# An antibody Fv against an HMA domain, one mutant at a time

Let's begin with the surface that the binder covers. It consists of two neighbouring helices and the loops at their ends, and it offers a mix of glycines, cysteines, small hydrophobic side chains and polar groups. It belongs to our target, an HMA domain-containing protein from Archaeoglobales.

Here is the target sequence: MKVRLELSGLSCGGCIGVVKATLENAGAKVEKITLKEVEIEIEGDVEKYLKAIKEVGYDAKLKGKS

And here is the starting antibody Fv: VH: QVQLQQSGAEVKKPGESLKISCEASGYTFTTYAIGWVRQMPGKGLEWMGIIFPKLGFARYSPPFQGQVTITADRSITTAYLEWSSLKASDTAMYYCARLDHGKPDFRFDPWGQGTLVTVSS VL: DIQMTQSPDSLAVSLGERATINCESSQTLLDVDGKNNDLAWYQQKPGQPPKLLISWGSTRASGVPDRFSGSGSGTSFTLTISSLQAEDVAVYYCQQLNSLPFTFGQGTRLEIK

Every structure we discuss is a model, and every effect on binding comes from computation rather than experiment. Binder residues carry the label VH or VL and are numbered sequentially along each chain, not by an antibody scheme. Unlabelled residues are the target's. Each mutant is made from, and compared with, the best design so far, which I'll call the template.

## The light-chain loops and the end of the second helix

We start with VL D33→G/VL L97→R, which is predicted to destabilize the complex. The aspartate at VL 33 rests against target L35, and glycine, having no side chain, gives up that contact. VL 97 makes a backbone-to-backbone hydrogen bond with G14 as either leucine or arginine, so the new charge finds no partner on the target. Some packing appears elsewhere, VH H101 on V18 and VL D38 on C12, but apparently too little to compensate. The starting design remains the template.

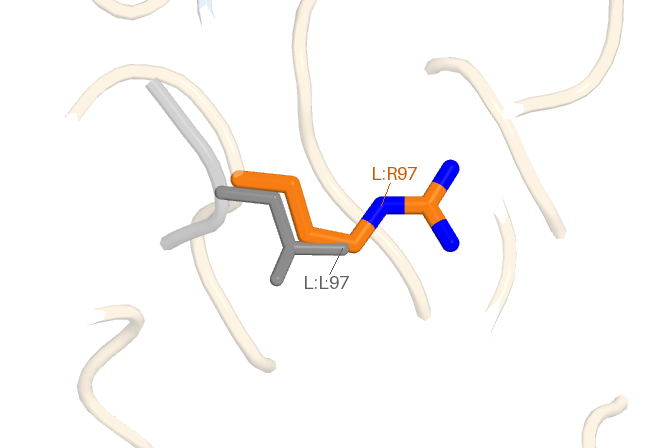
The site of VL L97→R, with no target residue near enough to draw; in these close-ups the old side chain is gray, the new one orange and any target residues blue. In every panel, a dashed line is a polar contact in that particular model; the text follows the consensus of the predictions, so the two can differ.

Next comes VH K54→V/VH G102→R, a pair predicted to be advantageous. Lysine at VH 54 lies against E55 without forming a salt bridge. Valine keeps that contact and also reaches V56, a natural partner for a small hydrophobic group. At VH 102, glycine has no lasting contact, whereas arginine leans on G57. VH R59 and VH H101 gain packing on A21 and Y58 respectively, although VL N36 loses its hydrogen bond to the S11 backbone. Either mutation could be responsible, and both enter the template.

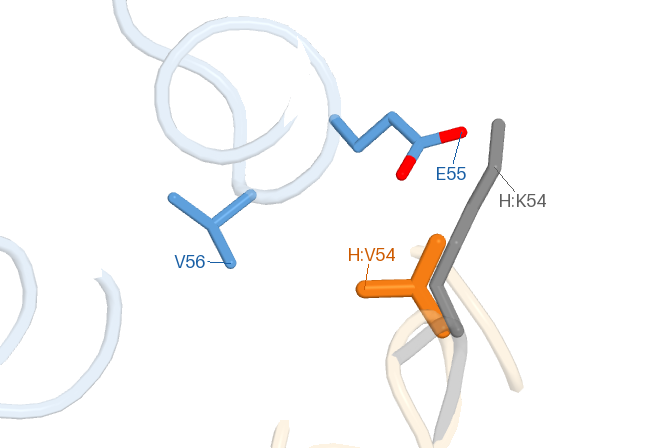
VH K54→V beside target E55 and V56.

## Around the cysteines and along the helices

Now take VH R102→I/VH F106→D/VL D38→N. The prediction is that this is severely damaging. The mutant cannot be placed reliably on the target, so we can reason only from what is removed. VH F106 covers C12, G14, C15 and V18, VH R102 touches G57, and VL D38 hydrogen-bonds to the G13 backbone. Burying a carboxylate on the largely nonpolar patch beneath the phenylalanine would be costly. That makes VH D106 my main suspect, though the other mutations may contribute. We keep none of them.

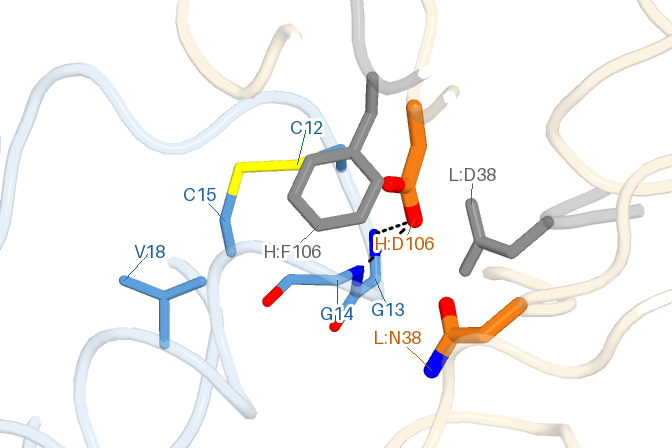
VH F106→D and VL D38→N, with target C12, G13, G14, C15 and V18.

With VH L55→R/VL V32→P, the complex is predicted to become more stable. Leucine at VH 55 simply sits against A52, E55 and V56. Arginine no longer touches V56, but it stays on A52 while adding a hydrogen bond to N25 and a salt bridge to E55. Its hydrocarbon stem and charged tip seem well matched to a site that is partly nonpolar and partly acidic. Proline at VL 32 touches I16 and L35, just as valine does. The contacts point toward the arginine, although proline might help by stiffening its loop. Both are carried forward.

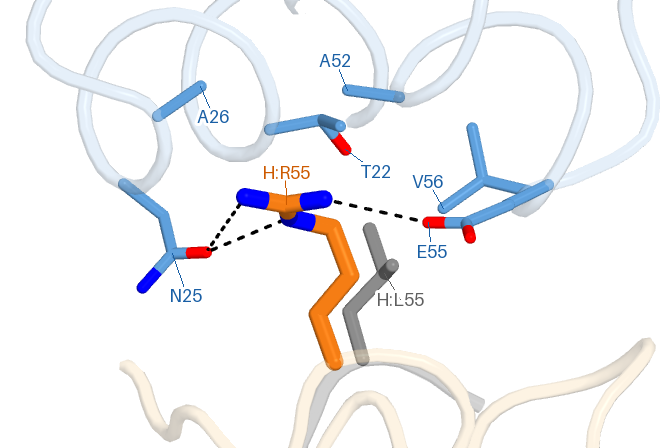
VH L55→R among target T22, N25, A26, A52, E55 and V56.

The mutant VH T31→N/VL D38→E/VL P101→D is predicted to stabilize the complex. Glutamate at VL 38 retains the hydrogen bond to the G13 backbone and, being one methylene longer, also lies against C12. VH 31 loses a faint contact with V56, and VL 101 has no steady contact before or after. Around them, VH P104 and VL P32 settle onto C12, and VH H101 shifts its packing from Y58 to V56. Meanwhile VH K103 leaves G9 and VL D33 leaves L35. A closer fit around C12 is a plausible explanation, but we cannot assign it to one mutation. All three join the template.

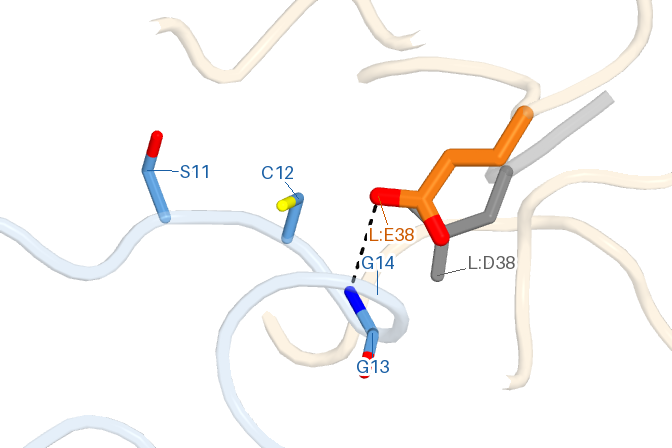
VL D38→E next to target S11, C12, G13 and G14.

What about VH R55→K/VH F57→V? This pair is predicted to be highly damaging, and no dependable binding geometry emerges. Lysine preserves the charge at VH 55 but lacks the broad guanidinium group with which arginine can engage both N25 and E55. Valine is much smaller than the VH F57 ring, which spans A21, T22 and N25. Either loss could matter, and the template stays as it is.

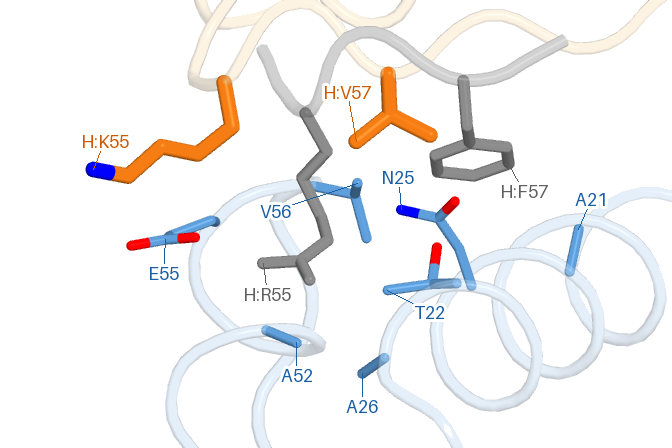
VH R55→K and VH F57→V, with target A21, T22, N25, A26, A52, E55 and V56.

## The flanks of the site

We turn to VH V54→I/VL L97→W, which is predicted to be damaging. Isoleucine touches E55 and V56 as valine does, so its extra carbon finds no new partner. Leucine at VL 97 only grazes G14 in this template, while tryptophan makes a backbone hydrogen bond there and reaches C12. However, VL N98 loses its own backbone bond to G14, VH P104 comes off C12, and VH H101 stops packing against V56. The bulky ring may be gaining contacts at its neighbours' expense. Neither mutation is kept.

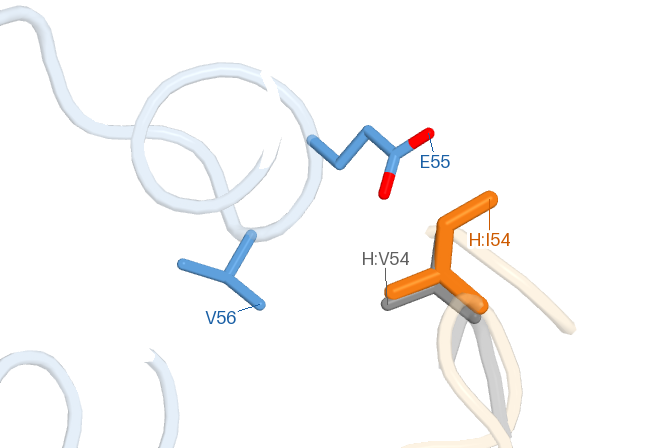
VH V54→I alongside target E55 and V56.

For VH V54→K/VH R102→K/VL P32→F, we get a large predicted destabilization. Restoring lysine at VH 54 sacrifices the V56 contact. Lysine at VH 102 still touches G57, but lacks the hydrogen bond that the template's arginine makes to the E55 backbone. Phenylalanine at VL 32 keeps L35 and trades C12 and G13 for I16 and T34. VH P104 also leaves C12, and the backbone bond to G14 passes from VL N98 to VL L97. Both flanks seem to loosen, and we set this mutant aside.

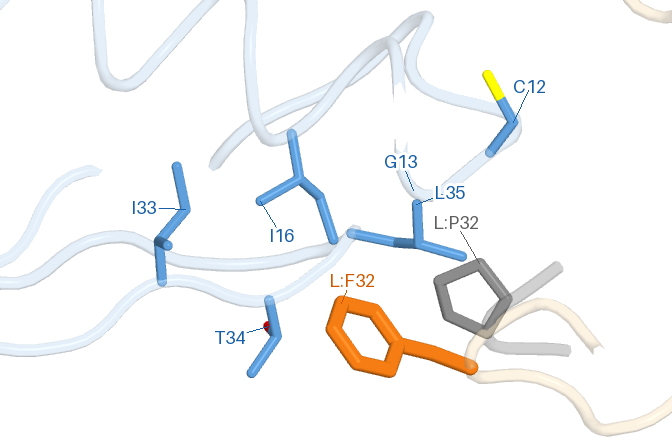
VL P32→F with target C12, G13, I16, I33, T34 and L35.

## The helical face and the cysteine loop

VH F57→G/VH P104→L is predicted to destabilize the complex greatly. Without the ring, VH 57 loses A21 and T22 and only brushes N25. Its neighbours suffer too: VH R55 loses its hydrogen bond to N25, and VH R59 its bond to the A21 backbone. This suggests that the phenylalanine helps position the whole loop. Leucine at VH 104 exchanges proline's packing on C12 for a glancing contact with S11. VH R102 does pick up V56, but the template is unchanged.

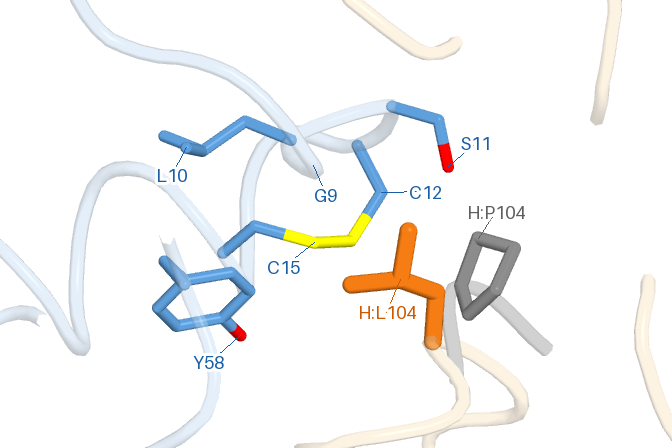
VH P104→L near target G9, L10, S11, C12, C15 and Y58.

Consider now VH R55→Q/VL L100→S, predicted to be very damaging. Glutamine can hydrogen-bond to the A52 backbone, but it is neutral, so the E55 salt bridge disappears, and the N25 bond goes as well. Serine at VL 100 still touches G17, with less nonpolar surface than leucine offers. VL D31 gains a bond to the G13 backbone, while VH R59 and VL N98 lose theirs to A21 and G14. Polarity alone seems a poor substitute for arginine at VH 55, though the serine may share the blame. Both are dropped.

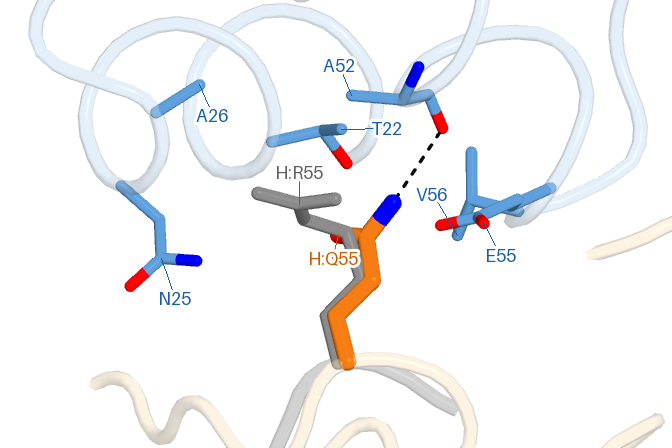
VH R55→Q facing target T22, N25, A26, A52, E55 and V56.

The pair VH P104→V/VL L97→F is predicted to make the complex less stable. Valine scarcely reaches C12, where proline fits closely. Phenylalanine at VL 97 bonds to G14, but only through its backbone. VL D33 and VL L100 gain contacts with L35 and V18, yet VH R59 loses both its hold on A21 and its salt bridge to E24. The local contacts don't explain that more distant loss. We stay with the template.

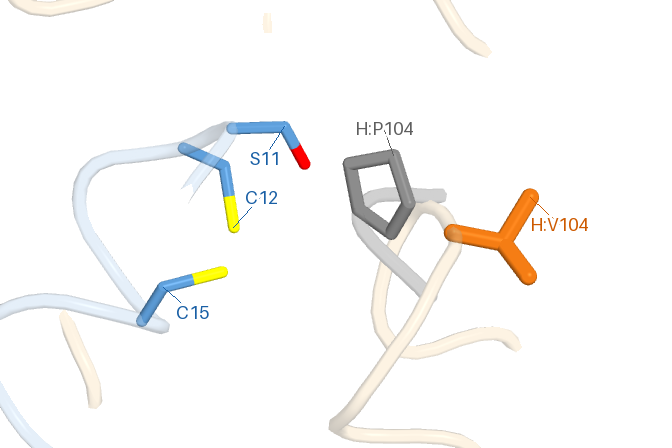
VH P104→V beside target S11, C12 and C15.

## The first helix and the centre of the site

Next is VH F57→R/VH F106→V, where the predicted damage is large. The model finds no convincing arrangement of the complex. In the template, these two rings cover opposite ends of the first helix, one over A21, T22 and N25 and the other over the cysteines, G14 and V18. A flexible, charged arginine and a short valine probably cannot reproduce those broad, flat contacts. Neither goes forward.

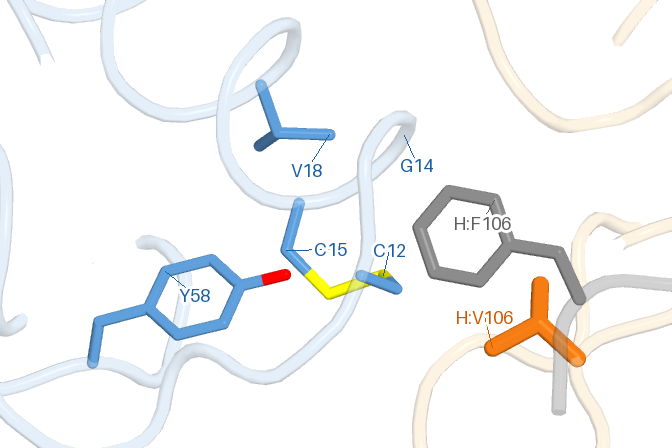
VH F106→V, laid onto the template's pose, with target C12, G14, C15, V18 and Y58.

Then we have VH R59→D/VL L97→Q/VL L100→Y, which is predicted to be strongly destabilizing. Arginine at VH 59 lies on A21, bonds to its backbone and pairs with E24. Aspartate keeps only a trace of the A21 contact, and may be repelled by E24. Tyrosine at VL 100 extends from G17 to V18 and A21, and glutamine at VL 97 makes the backbone bond to G14. VH H101 gains packing on Y58, but both it and VH V54 lose packing on V56, and VH P104 leaves C12. The tyrosine's wider reach does not rescue this mutant, so we discard it.

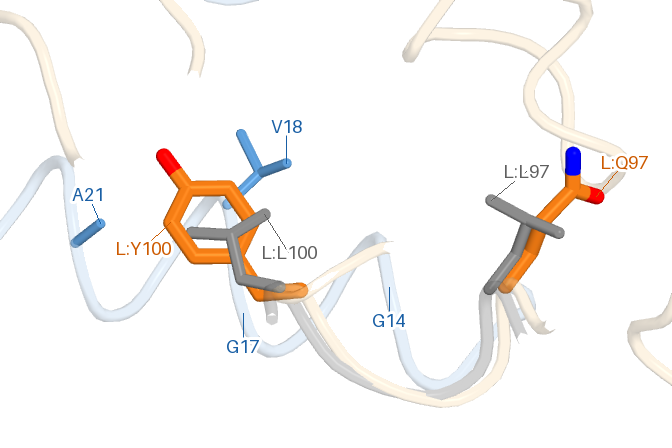
VL L100→Y and VL L97→Q, with target G14, G17, V18 and A21.

For VH H101→K/VH F106→L/VL P32→V, the prediction is a steep loss of stability, with no trustworthy pose to inspect. VH H101 normally nestles against V18 and V56, hydrogen-bonds to the V56 backbone and uses its own backbone to bond to Y58. Lysine lacks its compact ring, and leucine at VH 106 is hydrophobic but not aromatic. Valine replaces the proline that touches C12, G13 and L35, but since the starting design has that valine, the heavy-chain mutations are the likelier cause. The template stands.

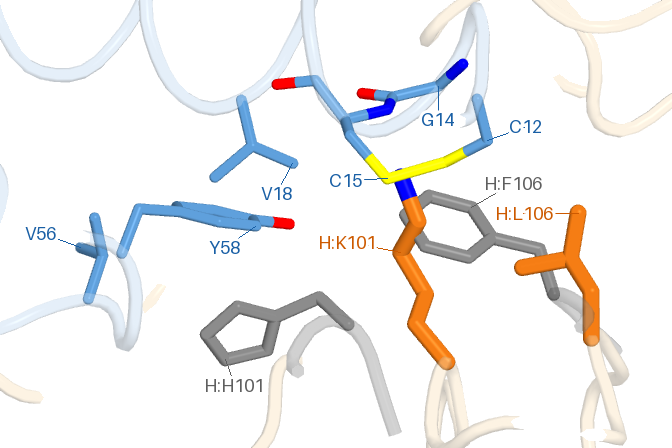
VH H101→K and VH F106→L, superimposed on the template's pose, with target C12, G14, C15, V18, V56 and Y58.

VH F52→R/VL N98→S is predicted to be severely damaging, and its placement on the target is uncertain. VH F52 rests on V18, so arginine would bring a charge against a hydrophobic side chain. VL N98 bonds to G14 through its backbone, which serine could do in principle, although the loop might change shape. I suspect the lost ring, but cannot separate the two. We keep neither.

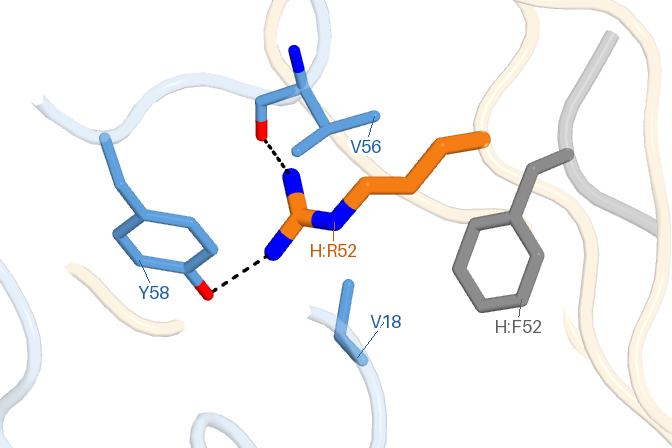
VH F52→R with target V18, V56 and Y58.

## The interface as a whole

The best design is the template carrying VH T31→N/VH K54→V/VH L55→R/VH G102→R and VL V32→P/VL D38→E/VL P101→D. It is predicted to form a far more stable complex than the starting design, and its interface is modelled with confidence.

Here is its sequence: VH: QVQLQQSGAEVKKPGESLKISCEASGYTFTNYAIGWVRQMPGKGLEWMGIIFPVRGFARYSPPFQGQVTITADRSITTAYLEWSSLKASDTAMYYCARLDHRKPDFRFDPWGQGTLVTVSS VL: DIQMTQSPDSLAVSLGERATINCESSQTLLDPDGKNNELAWYQQKPGQPPKLLISWGSTRASGVPDRFSGSGSGTSFTLTISSLQAEDVAVYYCQQLNSLDFTFGQGTRLEIK

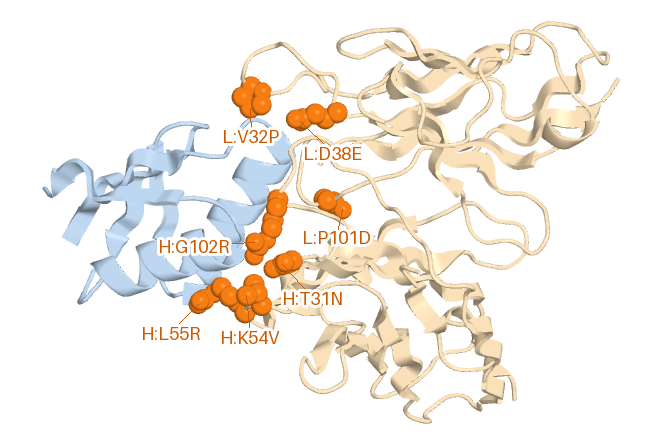
The whole final complex, with the target pale blue, the binder pale orange and the side chains that differ from the start as orange spheres.

So what does this target want? Because the mutations always come in groups, lessons about single positions are inferences. Along the first helix, the predictions favor rings: VH F106 over the cysteines, VH F52 and VH H101 at V18, and VH F57 over A21 and T22. At the polar rim they favor arginines, with VH R55 reaching N25 and E55, VH R59 reaching E24, and VH R102 bonding to the E55 backbone.

Elsewhere they favor a close fit: valine at VH 54 against V56, prolines at VH 104 and VL 32 against C12, and leucine at VL 100 on G17. VL E38 and the backbone of VL N98 supply hydrogen bonds to the target's G13 and G14.

The predictions argue against shrinking or charging the aromatic residues, replacing the rim arginines, or adding bulk around the cysteine loop. That includes VL 97, where every replacement for leucine makes the backbone bond to G14, yet none belongs to a mutant predicted to bind better.